Interviewer: We have a nanobody and its target, the sporulation protein YabP from Bacillota, each numbered sequentially along its chain.

Target: MPMQDDKNTVKKVHNIILEDRRSLTVSGVSDVDSFDEQTVMLYTELGELTIRGTDLHMNKLNVETGDVSIEGNISSLSYQDEVPRGSGGFMGRLFR

Starting design: EVQLAESGGGLVEPGGSLRLSCAASGRIKSIYVMGWGRQAPGKQRELVATIGRRGRTNYVDSVKGRFTISRDNAKNTVYLQMNSLKPEDTAVYYCNALTETYDGDAEESWGQGTQVTVSS

Computed backbone of the complex, before any changes:
Amino acid sequence: MPMQDDKNTVKKVHNIILEDRRSLTVSGVSDVDSFDEQTVMLYTELGELTIRGTDLHMNKLNVETGDVSIEGNISSLSYQDEVPRGSGGFMGRLFR
Amino acid sequence: EVQLAESGGGLVEPGGSLRLSCAASGRIKSIYVMGWGRQAPGKQRELVATIGRRGRTNYVDSVKGRFTISRDNAKNTVYLQMNSLKPEDTAVYYCNALTETYDGDAEESWGQGTQVTVSS
């Protein structure tokens, strides 16, 4: 029995399961930034995940669990990291 | 259940402008992505522009620099400002939304469409 805190405040684990390049399950998703039949952009705590392909469609989206299910022909998955906090302001200075 | 109501279509000369609006209503827990698709006669529907809750926008290459999507989250409304219109932009424009139901399922909804005609 949890002694004090039975609320689920723990960060969801981020996993990707890709089967046959057609069925994609992603966990730890906090938002969907963009969606169309060729590109899906998901916000995760580990970065923005871009999924590219054809005939992409989302079958399931559950914000409470952070699970997303995508079907289609998947050609690539890539992450986009945020600029590190310590260097973000310096880029602005360099160009001025 | 989500209803999407488009407005702002019409007839315009090449080089002209139109602004489309779409309001979402109904029983909606969250709206993640709003957007616009279009279907020209004899062609497959294509998604034109999308905007996420945090303002992330995406455009099909053929409209970049000419179309601007925006959204008002308080009004559950998405807009498409269409400038420098060309005859190839002629299509029925459909509002699109990716929503979360109160059951946690994803639903993709499309409006009835509004005709945009660019005369040439």

How does it sit?

Designer: It has no reliable placement on the target. All structures and outcomes here come from computational prediction, without experimental confirmation.

Interviewer: Take R56→F in the binder's CDR2, where the arginine has no defined contacts. Is this mutant expected to bind more weakly or more strongly?

Designer: More strongly, the prediction says, so it becomes the reference. F56 rests against target D33, S34 and M41, probably giving the loop a broad nonpolar foothold.

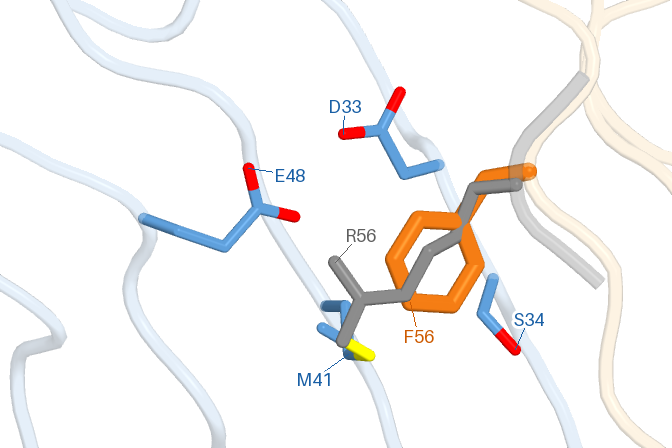
R56→F near target D33, S34 and M41, with the old side chain gray, the new one orange and target residues blue. Dashes in these pictures mark polar contacts in a single prediction; the text follows the consensus of the predictions, so the two can differ.

Interviewer: Binder R54 forms a salt bridge with target D33 and touches D31 and Y43. A106, in CDR3, meets target M58 and hydrogen-bonds to N59, backbone to backbone. How does R54→Q/A106→F look?

Designer: Poor: predicted binding deteriorates sharply, and the placement becomes uncertain. Lost charge or added bulk could be responsible.

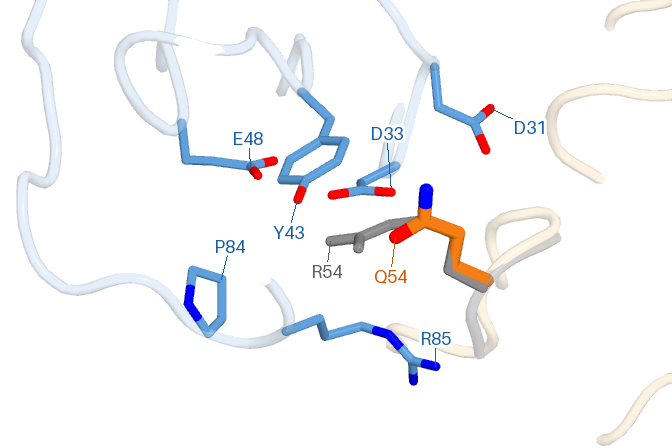
R54→Q overlaid on the reference pose, near target D31, D33 and Y43.

Interviewer: Binder G52 only grazes target V32 and D33. Is G52→K/R54→W neutral?

Designer: No, it's predicted to be very detrimental, with no dependable pose. Tryptophan cannot replace the salt bridge, and lysine may not fit.

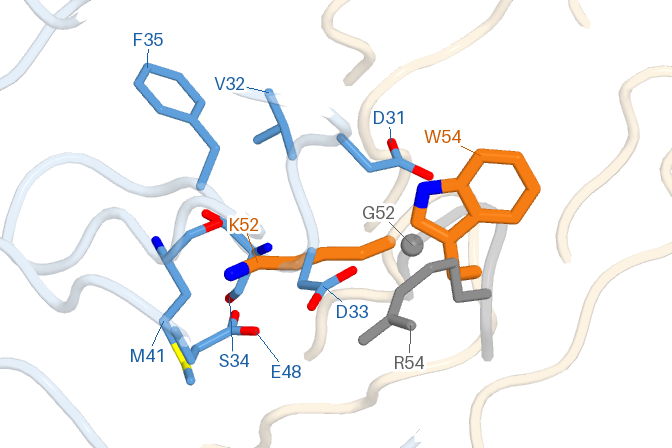
G52→K/R54→W overlaid on the reference pose, near target D31, V32 and D33.

Interviewer: Binder L98 nestles against target V32, F35, M58 and L61. Is F56→L/L98→I, which also replaces the new ring, predicted to strengthen or weaken binding?

Designer: To weaken it greatly, leaving the pose unresolved. Both positions stay hydrophobic, so shape probably matters at one or both.

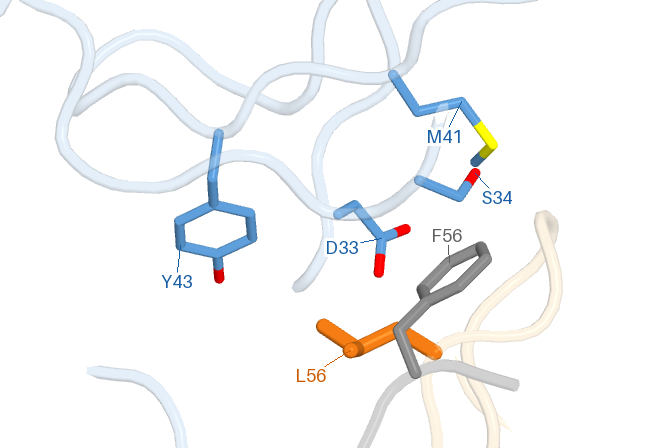
F56→L near target D33, S34 and M41.

Interviewer: In CDR1, Y32 contacts target L61 and V63, while the backbone of binder G104 hydrogen-bonds to L61's. Is Y32→Q/G104→D predicted to be a poorer binder?

Designer: No, it's predicted to be far better, and both substitutions enter the reference. Q32 touches target V32 and hydrogen-bonds to its backbone. D104 keeps the L61 bond and adds one to target N62. These polar links may fix the loops in place, though the credit can't be divided.

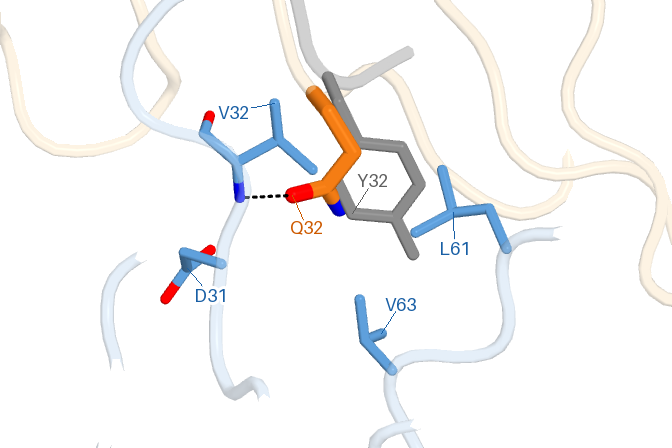
Y32→Q near target V32, L61 and V63.

Interviewer: Binder R54 now pairs with target E48 as well as D33, and binder D105 with target K60. Would G52→T/R54→F/D105→S be expected to bind more weakly or more strongly?

Designer: Much more weakly, by prediction. No clear pose emerges, plausibly because those salt bridges are gone.

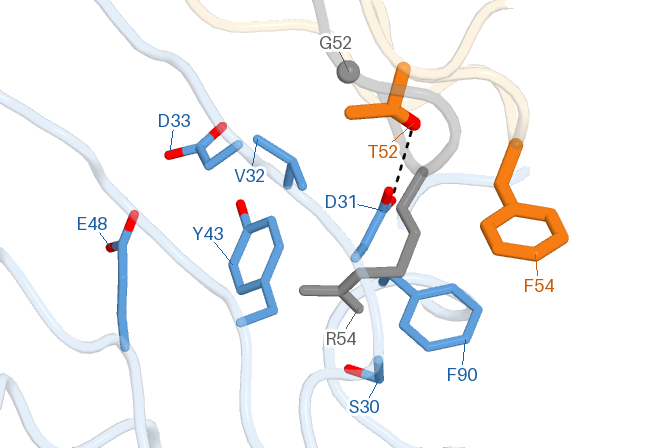
G52→T/R54→F near target D31, D33, Y43 and E48.

Interviewer: Binder L98 currently sits against target V32, F35 and M58. How does L98→Y look?

Designer: Poor, with a large predicted loss. Tyrosine keeps F35 and M58 but loses V32, and binder F56 leaves target S34. The larger, more polar ring seems to fit this hydrophobic patch badly.

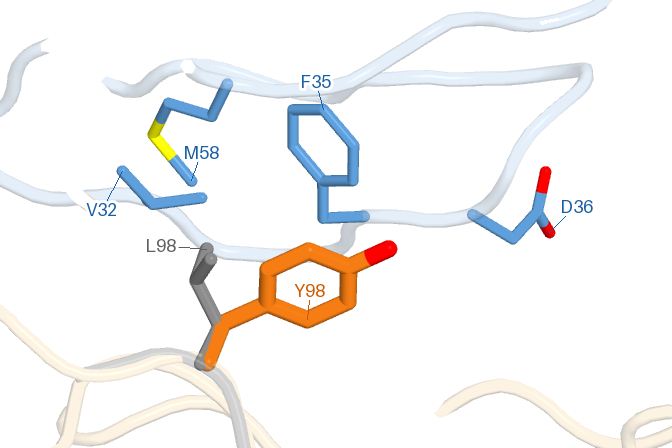
L98→Y near target V32, F35 and M58.

Interviewer: Binder V33 touches target V32 and S34. Is V33→L/D105→H, which also changes the partner of target K60, neutral?

Designer: No, it's strongly detrimental in the model. L33 additionally reaches target D33 and F35, but H105 forms no salt bridge and binder F56 loses target S34. Leucine may be wedging the surfaces apart.

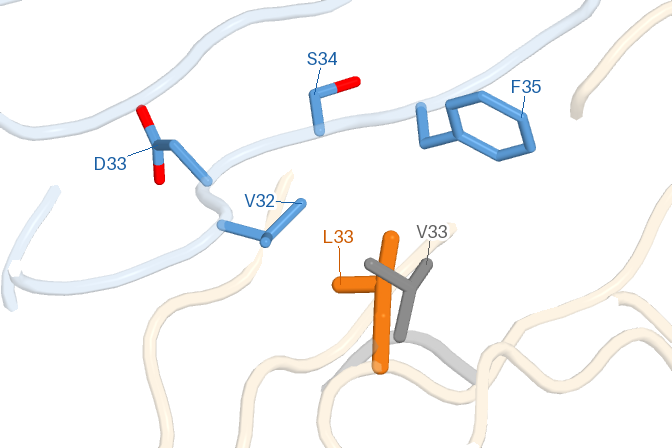
V33→L near target V32, D33, S34 and F35.

Interviewer: Is R54→T alone, at the position bridging target D33 and E48, predicted to strengthen or weaken binding?

Designer: To weaken it severely, with no trustworthy pose. This isolates the arginine, whose reach and positive charge apparently suit those acids.

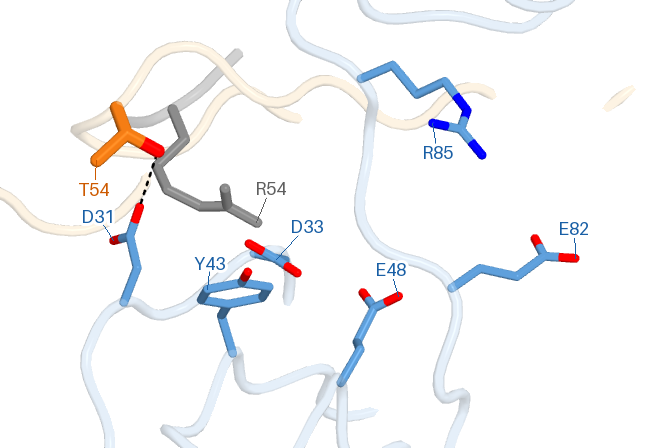
R54→T near target D33, Y43 and E48.

Interviewer: Binder E100 touches target L61 and N62 and hydrogen-bonds to V63's backbone. Binder E108 lies against target F35, and D105 still pairs with K60. Is E100→Q/D105→K/E108→F expected to be a poorer binder?

Designer: No, it's predicted to be better, and all three join the reference. Q100 keeps its contacts and adds a hydrogen bond to target E64, F108 meets F35, and K105 gives up the salt bridge. Binder K29 also pairs with E64, and Q32 reaches V63. Shedding negative charge near an acidic surface may help, but no substitution is isolated.

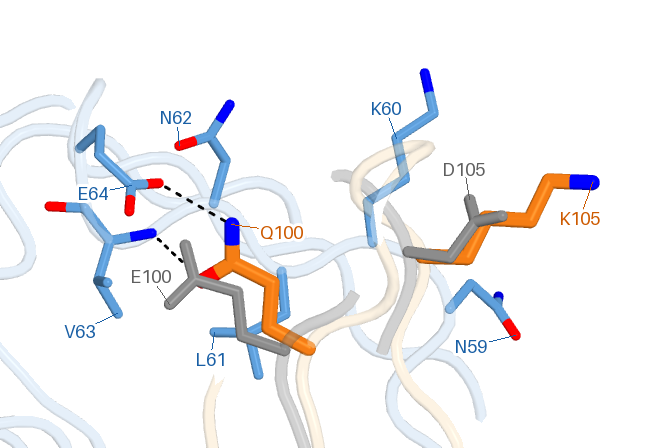
E100→Q/D105→K near target K60, N62, V63 and E64.

Interviewer: Binder D104 bonds to target N62 but sits near the like-charged E64. Would L98→V/D104→L/F108→Y, which also changes two neighbors of target F35, be predicted to bind more weakly or more strongly?

Designer: Far more weakly, by prediction. V98 only brushes F35 and M58, and L104 loses the N62 hydrogen bond. Those losses seem to outweigh new bonds from Y108 and Q100 to the target backbone.

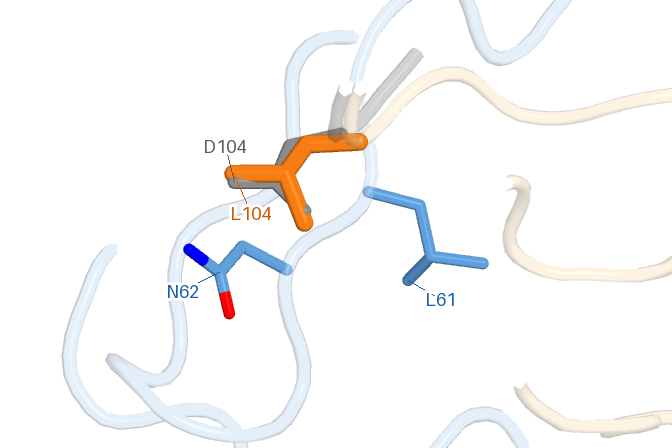
D104→L near target L61 and N62.

Interviewer: How does R54→S/F56→W look, changing two residues that meet target D33?

Designer: Poor: predicted binding falls steeply and the pose is uncertain. Losing the arginine could explain that, so tryptophan's own effect is unknown.

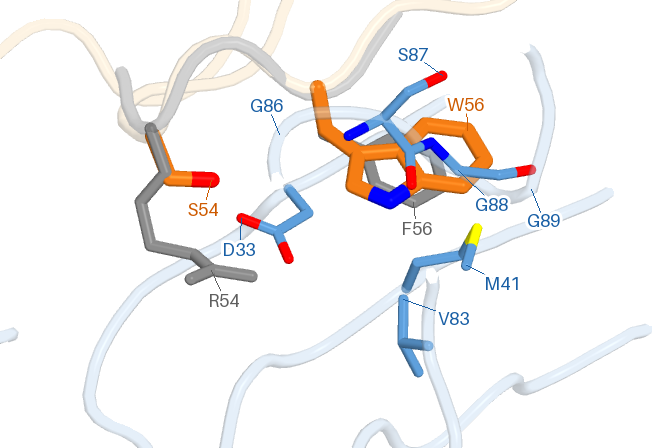
R54→S/F56→W overlaid on the reference pose, near target D33 and M41.

Interviewer: Binder A106 touches target M58, N59 and L61. Is R54→L/D104→L/A106→T neutral?

Designer: No, it's very detrimental in the prediction, and the binder shifts. L54 and L104 hardly engage the target, T106 trades the N59 backbone bond for one to M58, and binder K29 loses target E64. Several polar anchors seem to give way together.

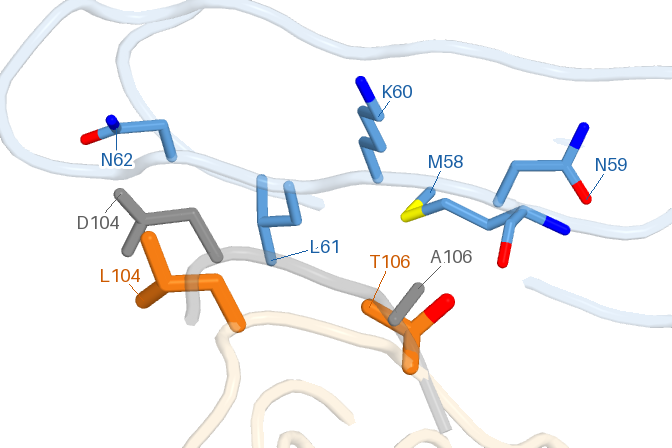
D104→L/A106→T near target M58, N59, L61 and N62.

Interviewer: Is R54→N, a polar side chain in the spot facing target D33 and E48, predicted to strengthen or weaken binding?

Designer: To weaken it greatly. N54 merely skims target D31, the pose shifts, and the binder K29 bridge to target E64 breaks. Polarity without length and charge appears insufficient.

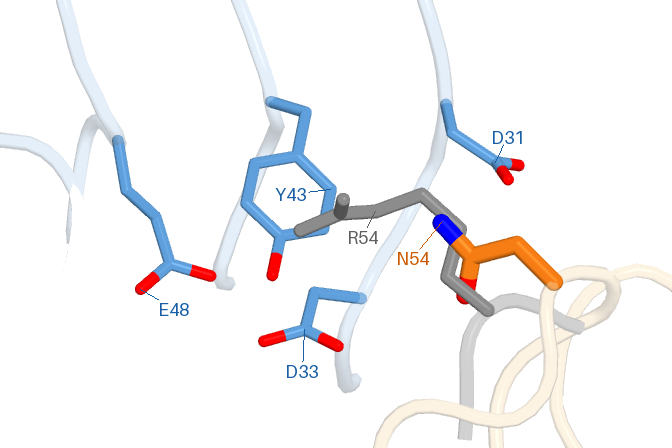
R54→N near target D31, D33 and E48.

Interviewer: Binder R53 forms a salt bridge with target D31. Is R53→F/L98→Q, which also changes the leucine against target V32, F35 and M58, modelled as a poorer binder?

Designer: Yes, predicted to be much poorer, with no settled placement. Either the lost charge pair or a polar amide in the hydrophobic patch could explain it.

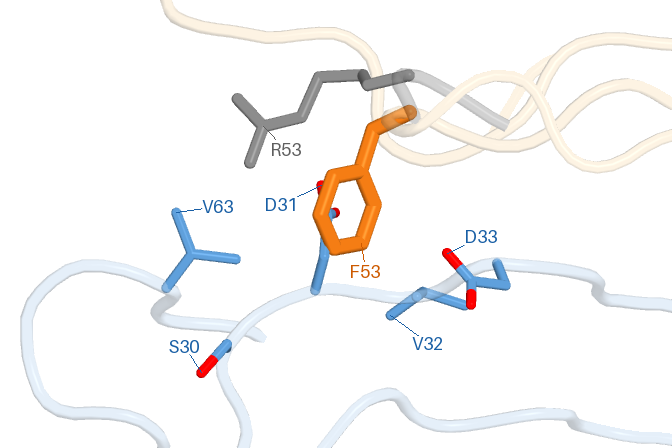
R53→F overlaid on the reference pose, near target D31.

Interviewer: Binder V33 contacts target V32 and S34, and A106 contacts target M58, N59 and L61. Would V33→A/A106→L be expected to bind more weakly or more strongly?

Designer: Much more weakly, the model suggests, and the pose is unresolved. A33 may leave a gap, or L106 may crowd the backbone pairing.

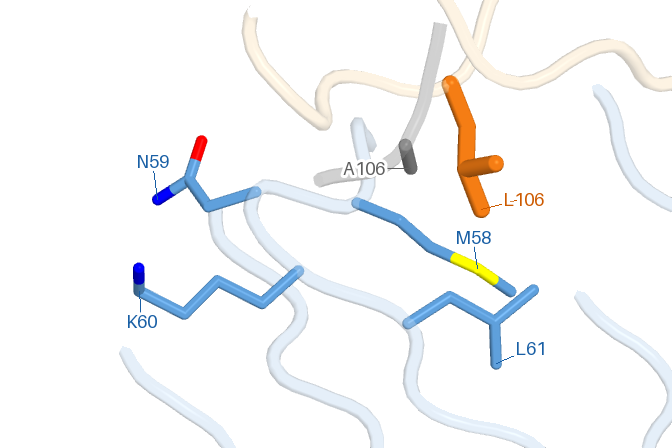
A106→L near target M58, N59 and L61.

Interviewer: Binder T57 has no consistent target contact. How does T57→Y look?

Designer: Unremarkable: predicted binding is about unchanged, so the reference stays. The pose shifts, with Y57 touching target G86 and G92 and bonding to G86's backbone. That glycine-rich tail is probably too flexible to offer much.

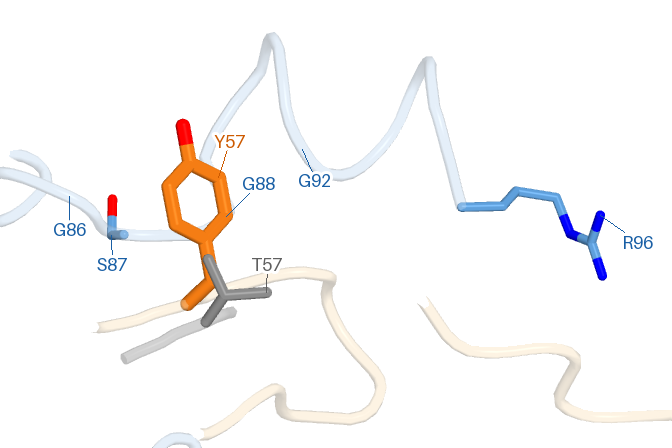
T57→Y near target G86 and G92.

Interviewer: Binder Q100 and D104 both hydrogen-bond along target L61 through E64. Is Q100→F/D104→L neutral?

Designer: No, the model finds it highly detrimental and cannot place the binder reliably. Neither new side chain can hydrogen-bond, which is the likely cost.

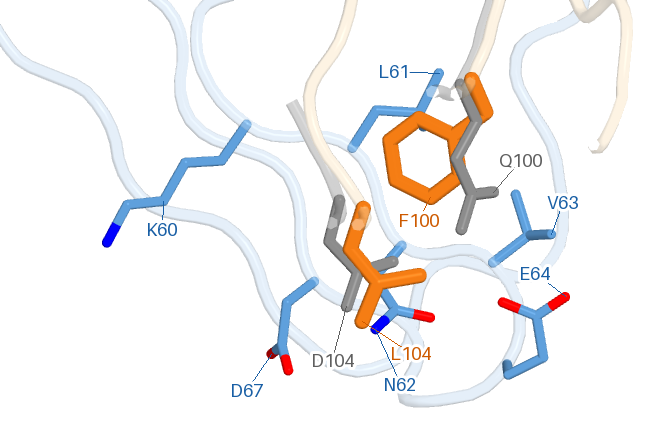
Q100→F/D104→L overlaid on the reference pose, near target N62, V63 and E64.

Interviewer: Binder G55 makes no regular target contact, whereas V33 and F56 both touch target S34. Is V33→A/G55→P/F56→Y predicted to strengthen or weaken binding?

Designer: To weaken it greatly, again without a clear pose. Proline might distort CDR2, but the other substitutions could equally be responsible.

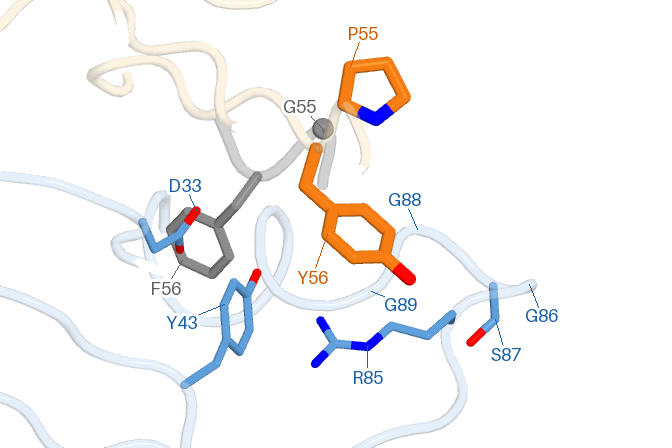
G55→P/F56→Y near target D33, Y43 and R85.

Interviewer: Which design is best overall?

Designer: The one carrying Y32→Q/R56→F/E100→Q/G104→D/D105→K/E108→F. It has a confidently modelled interface and is predicted to bind far better than the start.

Final design: EVQLAESGGGLVEPGGSLRLSCAASGRIKSIQVMGWGRQAPGKQRELVATIGRRGFTNYVDSVKGRFTISRDNAKNTVYLQMNSLKPEDTAVYYCNALTQTYDDKAEFSWGQGTQVTVSS

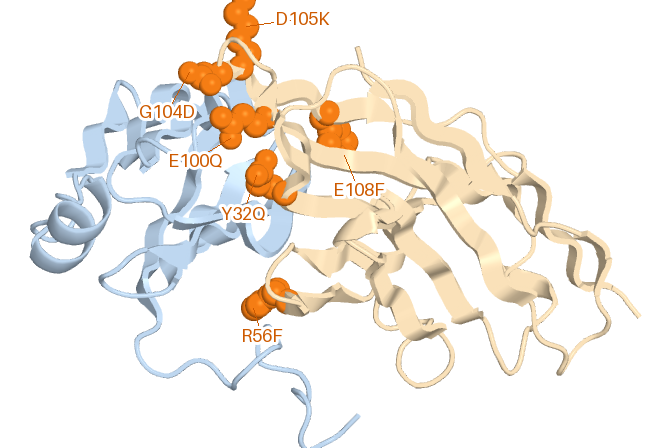
The final complex, with the target pale blue, the binder pale orange and side chains that differ from the start as orange spheres.

Interviewer: What does this target want from a binder?

Designer: The predictions favor long, positive side chains facing its acids: above all binder R54 against target D33 and E48, with R53 at D31 and K29 at E64. They favor well-fitted hydrophobic residues: binder F56 against target S34 and M41, V33 against V32 and S34, L98 against V32, F35 and M58, and F108 against F35.

In CDR3, they favor a small A106 and D104 pairing with the backbones of target N59 and L61, and polar side chains at 100 and 104 bonding along N62 through E64. Binder Q32 covers target V32, L61 and V63.

They argue against replacing R54 or putting tyrosine at 98. Less certainly, since these changes come in combinations, they disfavor resizing V33, enlarging A106, replacing F56 or making positions 100 and 104 hydrophobic.